Substitutions in a minibinder against bacterial phosphoserine phosphatase 1

Target, bacterial phosphoserine phosphatase 1: MIFLLRHAESLWNREFSAWRVDPGLPDPPLTEVGRRQAAALAERLRRERPRRVLVSPYRRSIETGLVLAEVCGAELAVEPLLRERCAFSCDIGTPASELRRQYPGLALDGLPEVWWGGLVESDSSLERRCRELLRSLHRHEAGRVLVLVSHWGFVRALTGHRLDNAGMLCTDWQSLERGEWWSA

Starting minibinder: MLSKEERKELLLKNLEIQYKIITERVETGQLTAEEGKKLKKDIKKAVEEYLLDNDDNFDFLDR

In silico complex, binder last:
């Protein structure tokens, strides 16, 4: 089984939801509501006994994944391919040197200092990243139970689904080959 | 759902915000001048591609 999530509510999401005005908050942390959403996801996923939780280098993904990994007893790893399509202020990342200081136990080897895309990633670039993610999963994780903590734009490009914060899709390794995802 | 014109206005506003944040990060030493220049150049190129594209699929801004 593979579980694909959108990260829990961040400060940016809370501010943006009212008027759809970009609040200018780069790489925001989770809200208190977001932390509760992550805890609820963790309790649901605990029974699935995931081997690994893969997160993007964005703080909102890392913080969601840390809750999941702790409750499920899973390994946490950073997978830069899970990053959001850069379109809003929240999609400006934290430089890798600063992430290493903030999360010293997190393996960030090989992450470039500026690891996020430019202002707006093209459709073809995002499609290419989705394919590259699938190849990486087949090469390194095949047959395992995985949790992937990603973002609205990436999930939509990979699956065609539009997830709310803390939304979840699942598939199995056989159905993944057919591009099939369902709500969990 | 945003109209096409609303999506373009939002994209331009996002450019201003991101450009300001990058400038500030260079001024505070969080980014080098060279990293800031590269990010601004990549931002401009990506926006030009979207603003000049006859296929106006900007629904990624509906997040």
């Amino acid at each position: 089984m593979i579980f694909l999530l959108r990260h829990a509510e961040s400060l940016w999401n809370r501010e943006f939801s009212a008027w759809r005005v970009d609040p200018g908050l780069p790489d925001p942390p989770l809200t208190e509501v977001g932390r509760r959403q992550a805890a609820a996801l963790a309790e649901r996923l605990r029974r699935e006994r995931p081997r690994r939780v893969l997160v993007s280098p964005y703080r909102r993904s890392i913080e969601t994944g840390l809750v999941l990994a702790e409750v499920c007893g899973a390994e946490l790893a950073v997978e830069p391919l899970l990053r959001e399509r850069c379109a809003f202020s929240c999609d400006i990342g934290t430089p890798a040197s600063e992430l290493r200081r903030q999360y010293p136990g997190l393996a960030l080897d090989g992450l470039p200092e500026v690891w996020w895309g430019g202002l707006v990633e093209s459709d073809s670039s995002l499609e290419r990243r989705c394919r590259e993610l699938l190849r990486s999963l087949h090469r390194h994780e095949a047959g395992r139970v995985l949790v992937l903590v990603s973002h609205w734009g990436f999930v939509r490009a990979l699956t065609g689904h539009r997830l709310d914060n803390a939304g979840m899709l699942c598939t199995d390794w056989q159905s993944l080959e057919r591009g099939e995802w369902w709500s969990a | 759902m945003l109209s096409k014109e609303e999506r373009k206005e939002l994209l331009l506003k996002n450019l201003e915000i991101q450009y300001k944040i990058i400038t500030e990060r260079v001024e505070t030493g969080q980014l080098t001048a060279e990293e800031g220049k590269k990010l601004k150049k990549d931002i401009k190129k990506a926006v030009e591609e979207y603003l000049l594209d006859n296929d106006d699929n900007f629904d990624f801004l509906d997040r």

All structures and outcomes here were predicted by a model rather than measured, and real binding may differ.

1. Changing binder Leu15 to Ile, Asp42 to Leu and Leu61 to Ile gave a poorer predicted binder, so the starting design remained the running best. Leu15 had rested on target Leu119, Asp42 had grazed Gly118, and Leu61 had contacted Phe88 while its backbone hydrogen-bonded to Arg20. The mutant could not be placed reliably, leaving the cause unknown.

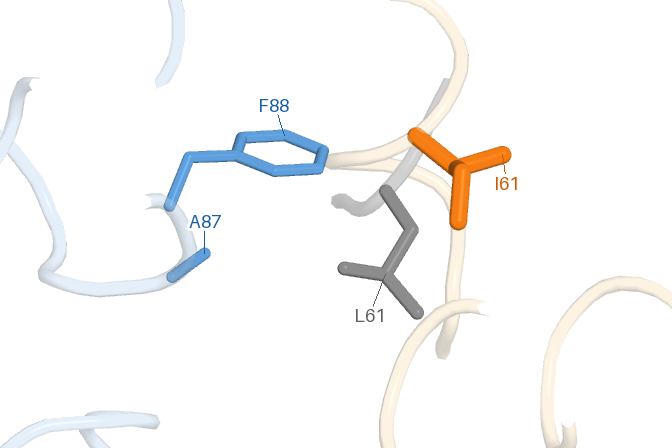
Leu61 to Ile near target Ala87 and Phe88, with the old side chain gray, the new one orange and target residues blue. Only one of the repeated predictions is pictured each time, with dashes for its possible hydrogen bonds; the text counts only contacts that most of the models share.

2. With Ala46 to Arg, Tyr50 to Arg and Phe60 to Arg, the modelled interface deteriorated, and the mutant was dropped. All three original residues had touched target Val120, and both aromatics had engaged Arg85. Added positive charge may suit that neighborhood badly, though no dependable pose emerged to show it.

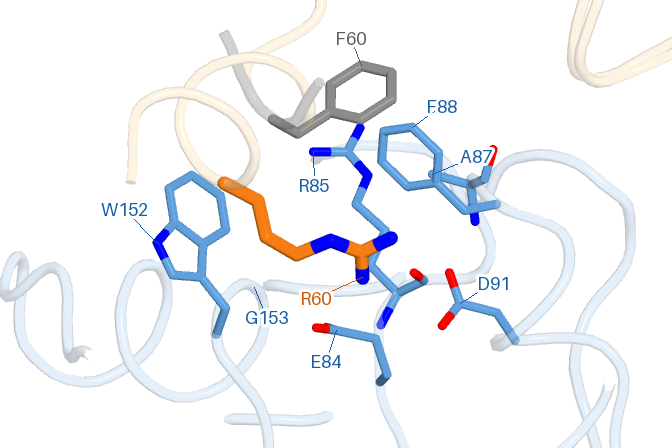
Phe60 to Arg, overlaid on the earlier pose, near target Arg85, Ala87 and Trp152.

3. Asp59 to Glu was predicted to stabilize the complex and entered the running best. This loop residue kept its salt bridge to target Arg156 and added one to Arg162, probably through its longer reach. Binder Asp62 also settled against target Trp152, while Tyr50 lost its hydrogen bond to target Arg85.

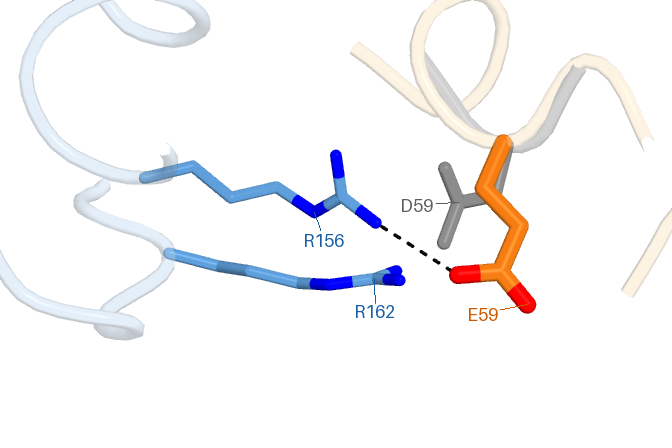
Asp59 to Glu beside target Arg156 and Arg162.

4. The mutant carrying Asn14 to Val, Ile43 to Leu and Arg63 to Gln was far less likely to bind, by the model, and was discarded. Asn14 had hydrogen-bonded to the backbone of target Ala87, and Ile43 had touched Leu119. The binder's terminal Arg63 had lain against target Phe88 and Trp152, forming salt bridges with Glu84 and Asp91. Losing that charge is a plausible cause, but it was not isolated and the new pose was uncertain.

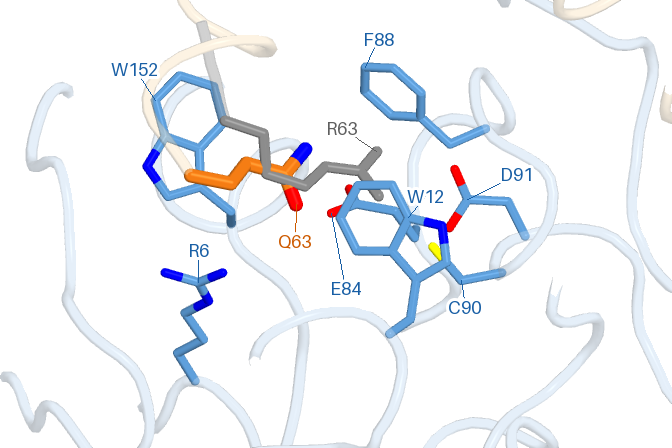
Arg63 to Gln among target Glu84, Phe88, Asp91 and Trp152.

5. Leu39 to Arg, in helix 2, was predicted to destabilize the complex, so leucine stayed. Arginine gave up contact with target Val114, instead leaning on Trp116 and hydrogen-bonding to the backbones of Trp116 and Gly117. Those bonds apparently did not repay the lost nonpolar contact.

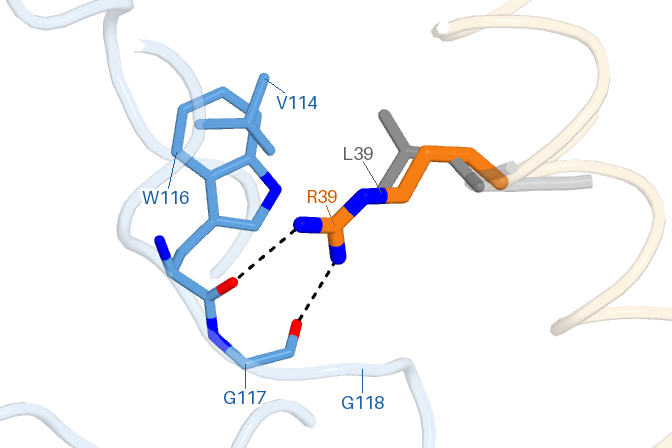
Leu39 to Arg near target Val114, Trp116 and Gly117.

6. Phe60 to Ile made a poorer predicted binder and was not kept. In the binder's tail, the ring had spanned target Arg85, Ala87 and Val120, whereas isoleucine, perhaps too small, reached only Ala87. Binder Asn14 also moved its hydrogen bond from the backbone of target Ala87 to that of Asp22.

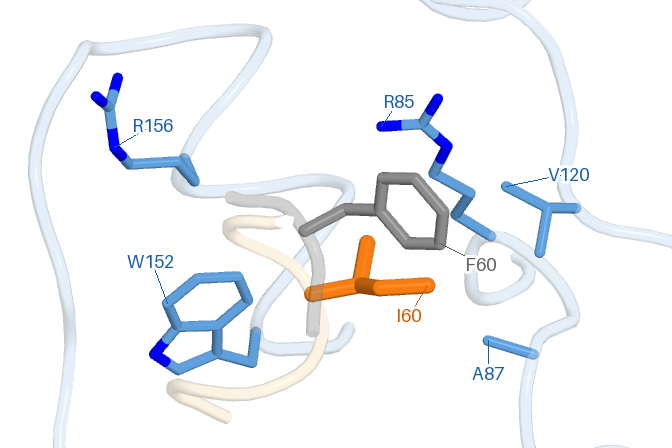
Phe60 to Ile beside target Arg85, Ala87 and Val120.

7. After Leu10 to Met, in helix 1, the modelled interface improved, and the substitution was carried forward. Both side chains lay against target Phe88, while binder Leu15 gained contact with target Val120. Flexible methionine may fit the ring better, but the contacts say little about why.

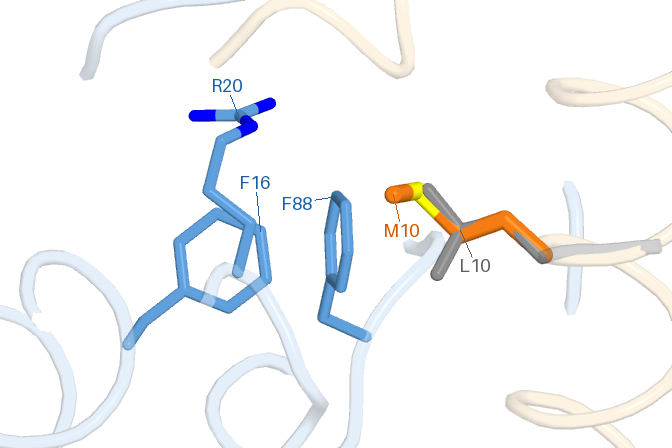
Leu10 to Met near target Phe16, Arg20 and Phe88.

8. Ala46 to Glu was predicted to destabilize the complex greatly and was rejected. This helix 2 position exchanged its contact with target Val120 for packing and a backbone hydrogen bond at Gly118. Binder Leu15, Gln18 and Glu35 each lost an interaction, suggesting that glutamate disturbed the wider fit in this sequence.

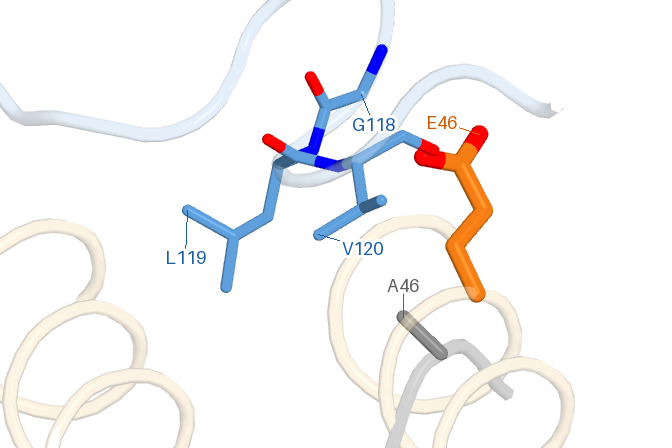
Ala46 to Glu beside target Gly118, Leu119 and Val120.

9. Leu61 to Tyr produced a much poorer predicted binder, leaving the running best unchanged. Leucine had sat against target Phe88, and the mutant found no trustworthy placement. The larger ring may not fit at this point in the tail.

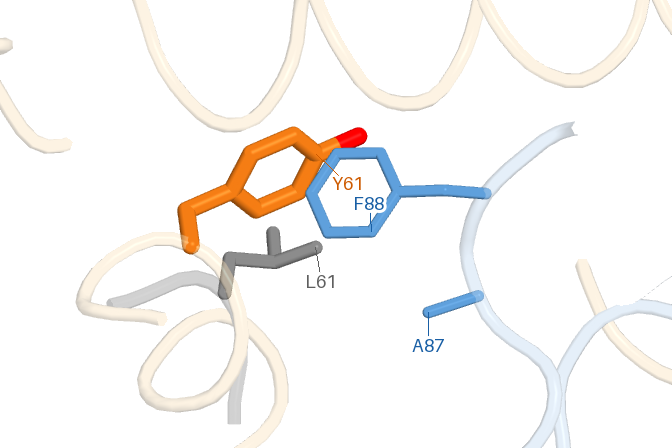
Leu61 to Tyr next to target Ala87 and Phe88.

10. Together, Arg25 to Met, Glu35 to Gln and Ile43 to Met made binding more likely, by the model, and all joined the running best. Position 25 traded a hydrogen bond to the backbone of target Gly93 for contacts with Ile92 and Pro95. Positions 35 and 43 still met target Val114 and Leu119, respectively. Methionine plausibly suits the nonpolar patch around Ile92, although no single substitution can take the credit.

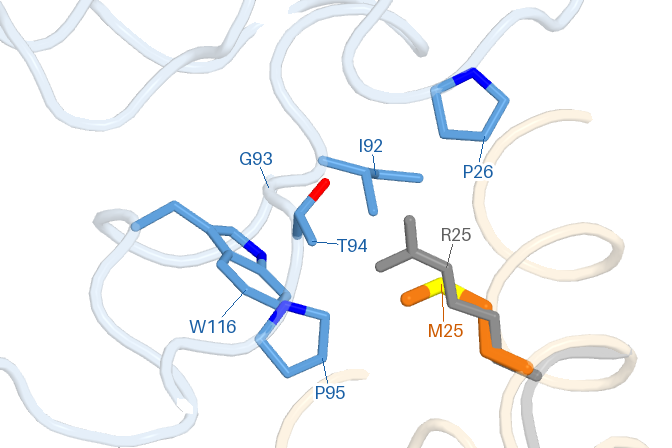
Arg25 to Met near target Ile92, Gly93 and Pro95.

11. Tyr50 to His left predicted binding about the same and was not adopted. In the running best, tyrosine hydrogen-bonded to target Arg85 and the backbones of Glu121 and Ser122, whereas histidine merely brushed Val120. New contacts may have compensated: binder Val47 met target Leu119, and binder Asn57 hydrogen-bonded to target Asp123.

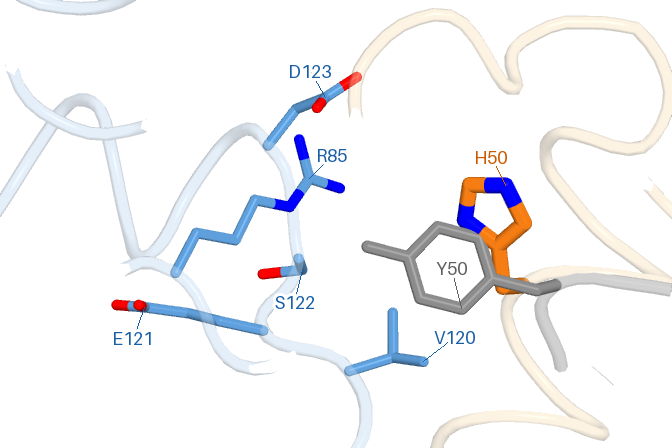
Tyr50 to His among target Arg85, Val120, Glu121 and Ser122.

12. With Leu39 to Thr, Ala46 to Glu and Phe60 to Ile, the modelled interface deteriorated sharply, and none was retained. Thr39 lost hold of target Val114 and Trp116, and Ile60 left target Arg85 and Ala87 for Phe16 as the binder shifted. Glu46 bonded to the backbone of target Leu119, seemingly too little to offset losses at two separate patches.

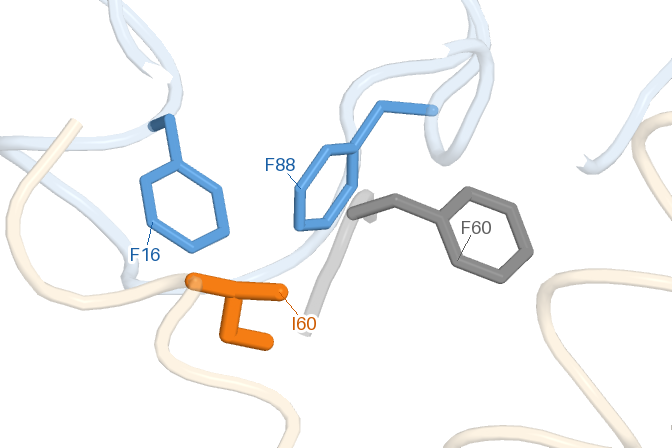
Phe60 to Ile near target Phe16 and Phe88, with the old binder overlaid on the new pose.

13. Combining Leu39 to Thr, Ala46 to Glu and Tyr50 to His gave a poorer predicted binder, which was set aside. Thr39 touched target Leu119 in place of Val114 and Trp116, and Glu46 and His50 made only glancing contacts. Binder Gln35 also left target Val114, so helix 2 was probably seated more loosely.

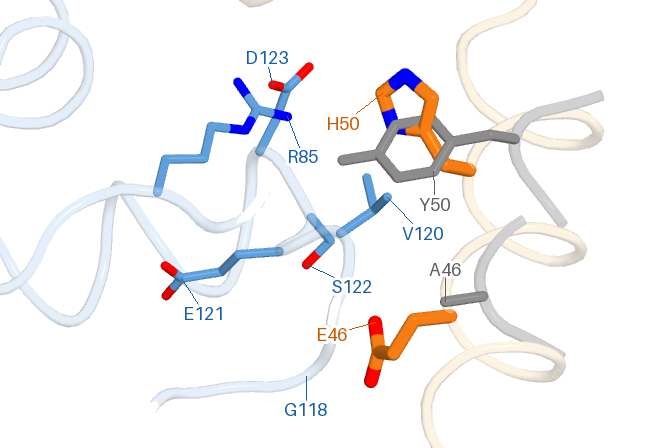
Tyr50 to His and Ala46 to Glu near target Arg85, Gly118, Val120 and Ser122.

14. Asn14 to Gly, Gln30 to Tyr and Phe60 to Tyr were predicted to destabilize the complex severely and were dropped. Tyr30 gained contacts with target Pro95 and Glu98, and Tyr60 kept those with Arg85 and Ala87. Gly14, however, lost both the hydrogen bond to target Ala87 and the contact with Phe88. Glycine also tends to weaken helices, making it a likely but unproven cause.

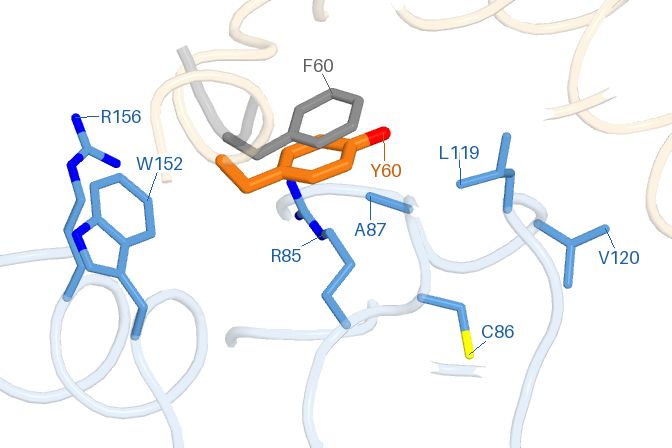
Phe60 to Tyr beside target Arg85, Ala87 and Val120.

15. Gln18 to Ala, Ala46 to Glu and Tyr50 to His yielded a better predicted binder, the new running best. Ala18 largely withdrew from target Phe88, Ile92 and Leu119. Glu46 lay against target Gly118 and Val120 and hydrogen-bonded to the backbones of Leu119 and Val120, while His50 rested on Val120 without tyrosine's hydrogen bonds. The same pair had fared worse in mutant 13, so shrinking residue 18, keeping Leu39, or both may have let glutamate settle.

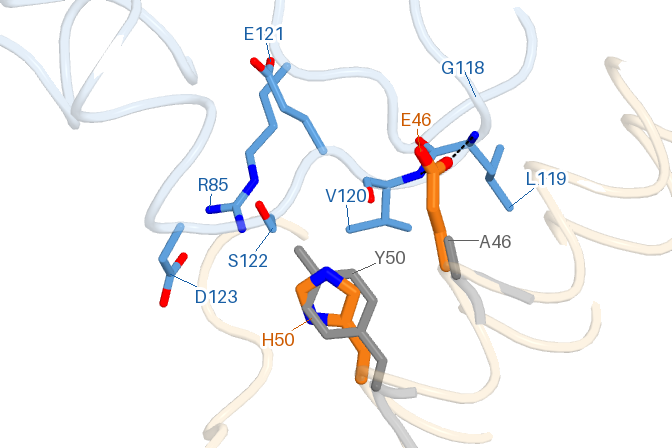
Tyr50 to His and Ala46 to Glu along target Gly118, Leu119 and Val120.

16. A mutant with Leu39 to Thr, Val47 to Ala and Phe58 to Tyr was less likely to bind, by the model, and went no further. Thr39 no longer reached target Val114 or Trp116, and Ala47 scarcely reached Leu119. Neither residue at 58 made a lasting target contact, which points to the shortened helix 2 side chains as the likelier cause.

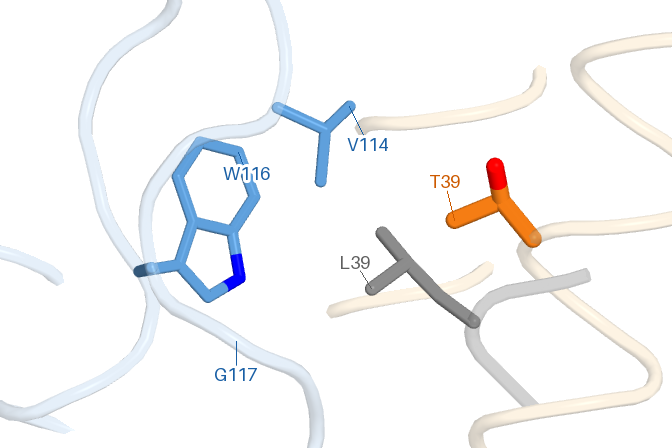
Leu39 to Thr near target Val114, Trp116 and Gly117.

17. Following Ala18 to Ile, Gln30 to Glu and Leu31 to Phe, the modelled interface deteriorated, and the running best stood. Ile18 engaged target Phe88 and Ile92, Phe31 engaged Val114 and Trp116, and Glu30 stayed peripheral. However, binder Ile21, Ile22 and Met25 lost contact with target Ser89, Ile92 and Pro95, respectively, so the added bulk may have displaced existing packing.

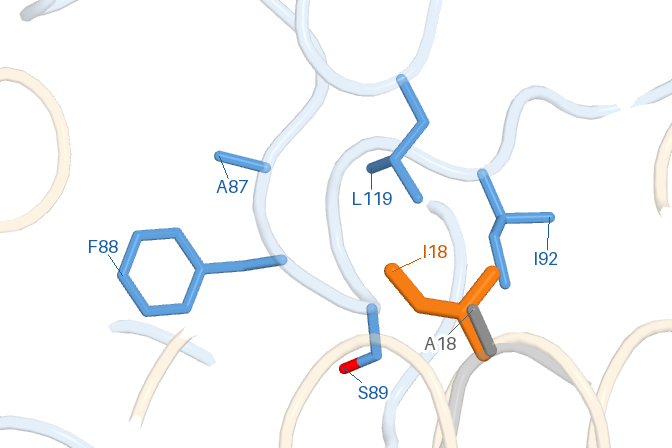
Ala18 to Ile among target Phe88, Ser89, Ile92 and Leu119.

18. Met25 to Phe was predicted to destabilize the complex, and methionine was retained. The ring kept contact with target Ile92 and reached Pro26 but lost Pro95 and Trp116. A flexible chain probably follows this surface better than a rigid ring.

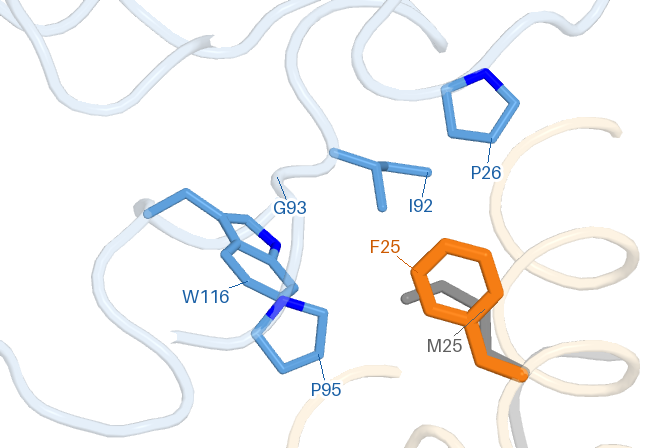
Met25 to Phe near target Pro26, Ile92, Pro95 and Trp116.

The overall best was mutant 15, a far better predicted binder than the start, with a confidently modelled interface. It carried Leu10 to Met, Gln18 to Ala, Arg25 to Met, Glu35 to Gln, Ile43 to Met, Ala46 to Glu, Tyr50 to His and Asp59 to Glu.

Final minibinder: MLSKEERKEMLLKNLEIAYKIITEMVETGQLTAEQGKKLKKDMKKEVEEHLLDNDDNFEFLDR

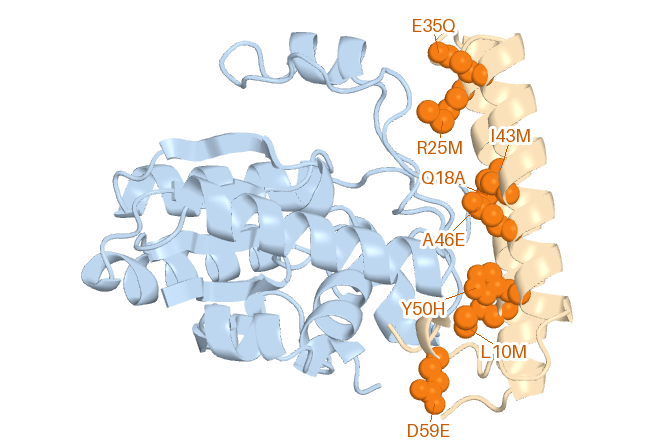
The final complex, with the target pale blue, the binder pale orange and side chains that differ from the start as orange spheres.

Against this target, the predictions favor largely nonpolar helical faces and a charged tail. On helix 1, they favor Met10 against target Phe88, Asn14 bonded to the backbone of target Ala87, and Ile21 and a flexible Met25 around target Ile92. On helix 2, they favor Leu39 against target Val114 and Trp116, with Met43 and Val47 covering target Leu119. Glu46 can bond to the target backbone nearby, but it came out ahead only alongside Ala18, Leu39 and His50.

In the tail, the preferred arrangement has Glu59 reaching target Arg156 and Arg162, Phe60 on target Arg85 and Ala87, Leu61 on target Phe88, and Arg63 paired with target Glu84 and Asp91. Support for Asn14 and Arg63 rests on their contacts and on combined substitutions only. The predictions disfavor Phe at 25, Arg at 39, Ile at 60 and Tyr at 61, as well as every tested combination with Thr at 39. More broadly, they tend to disfavor gaining a new contact at the cost of packing already in place.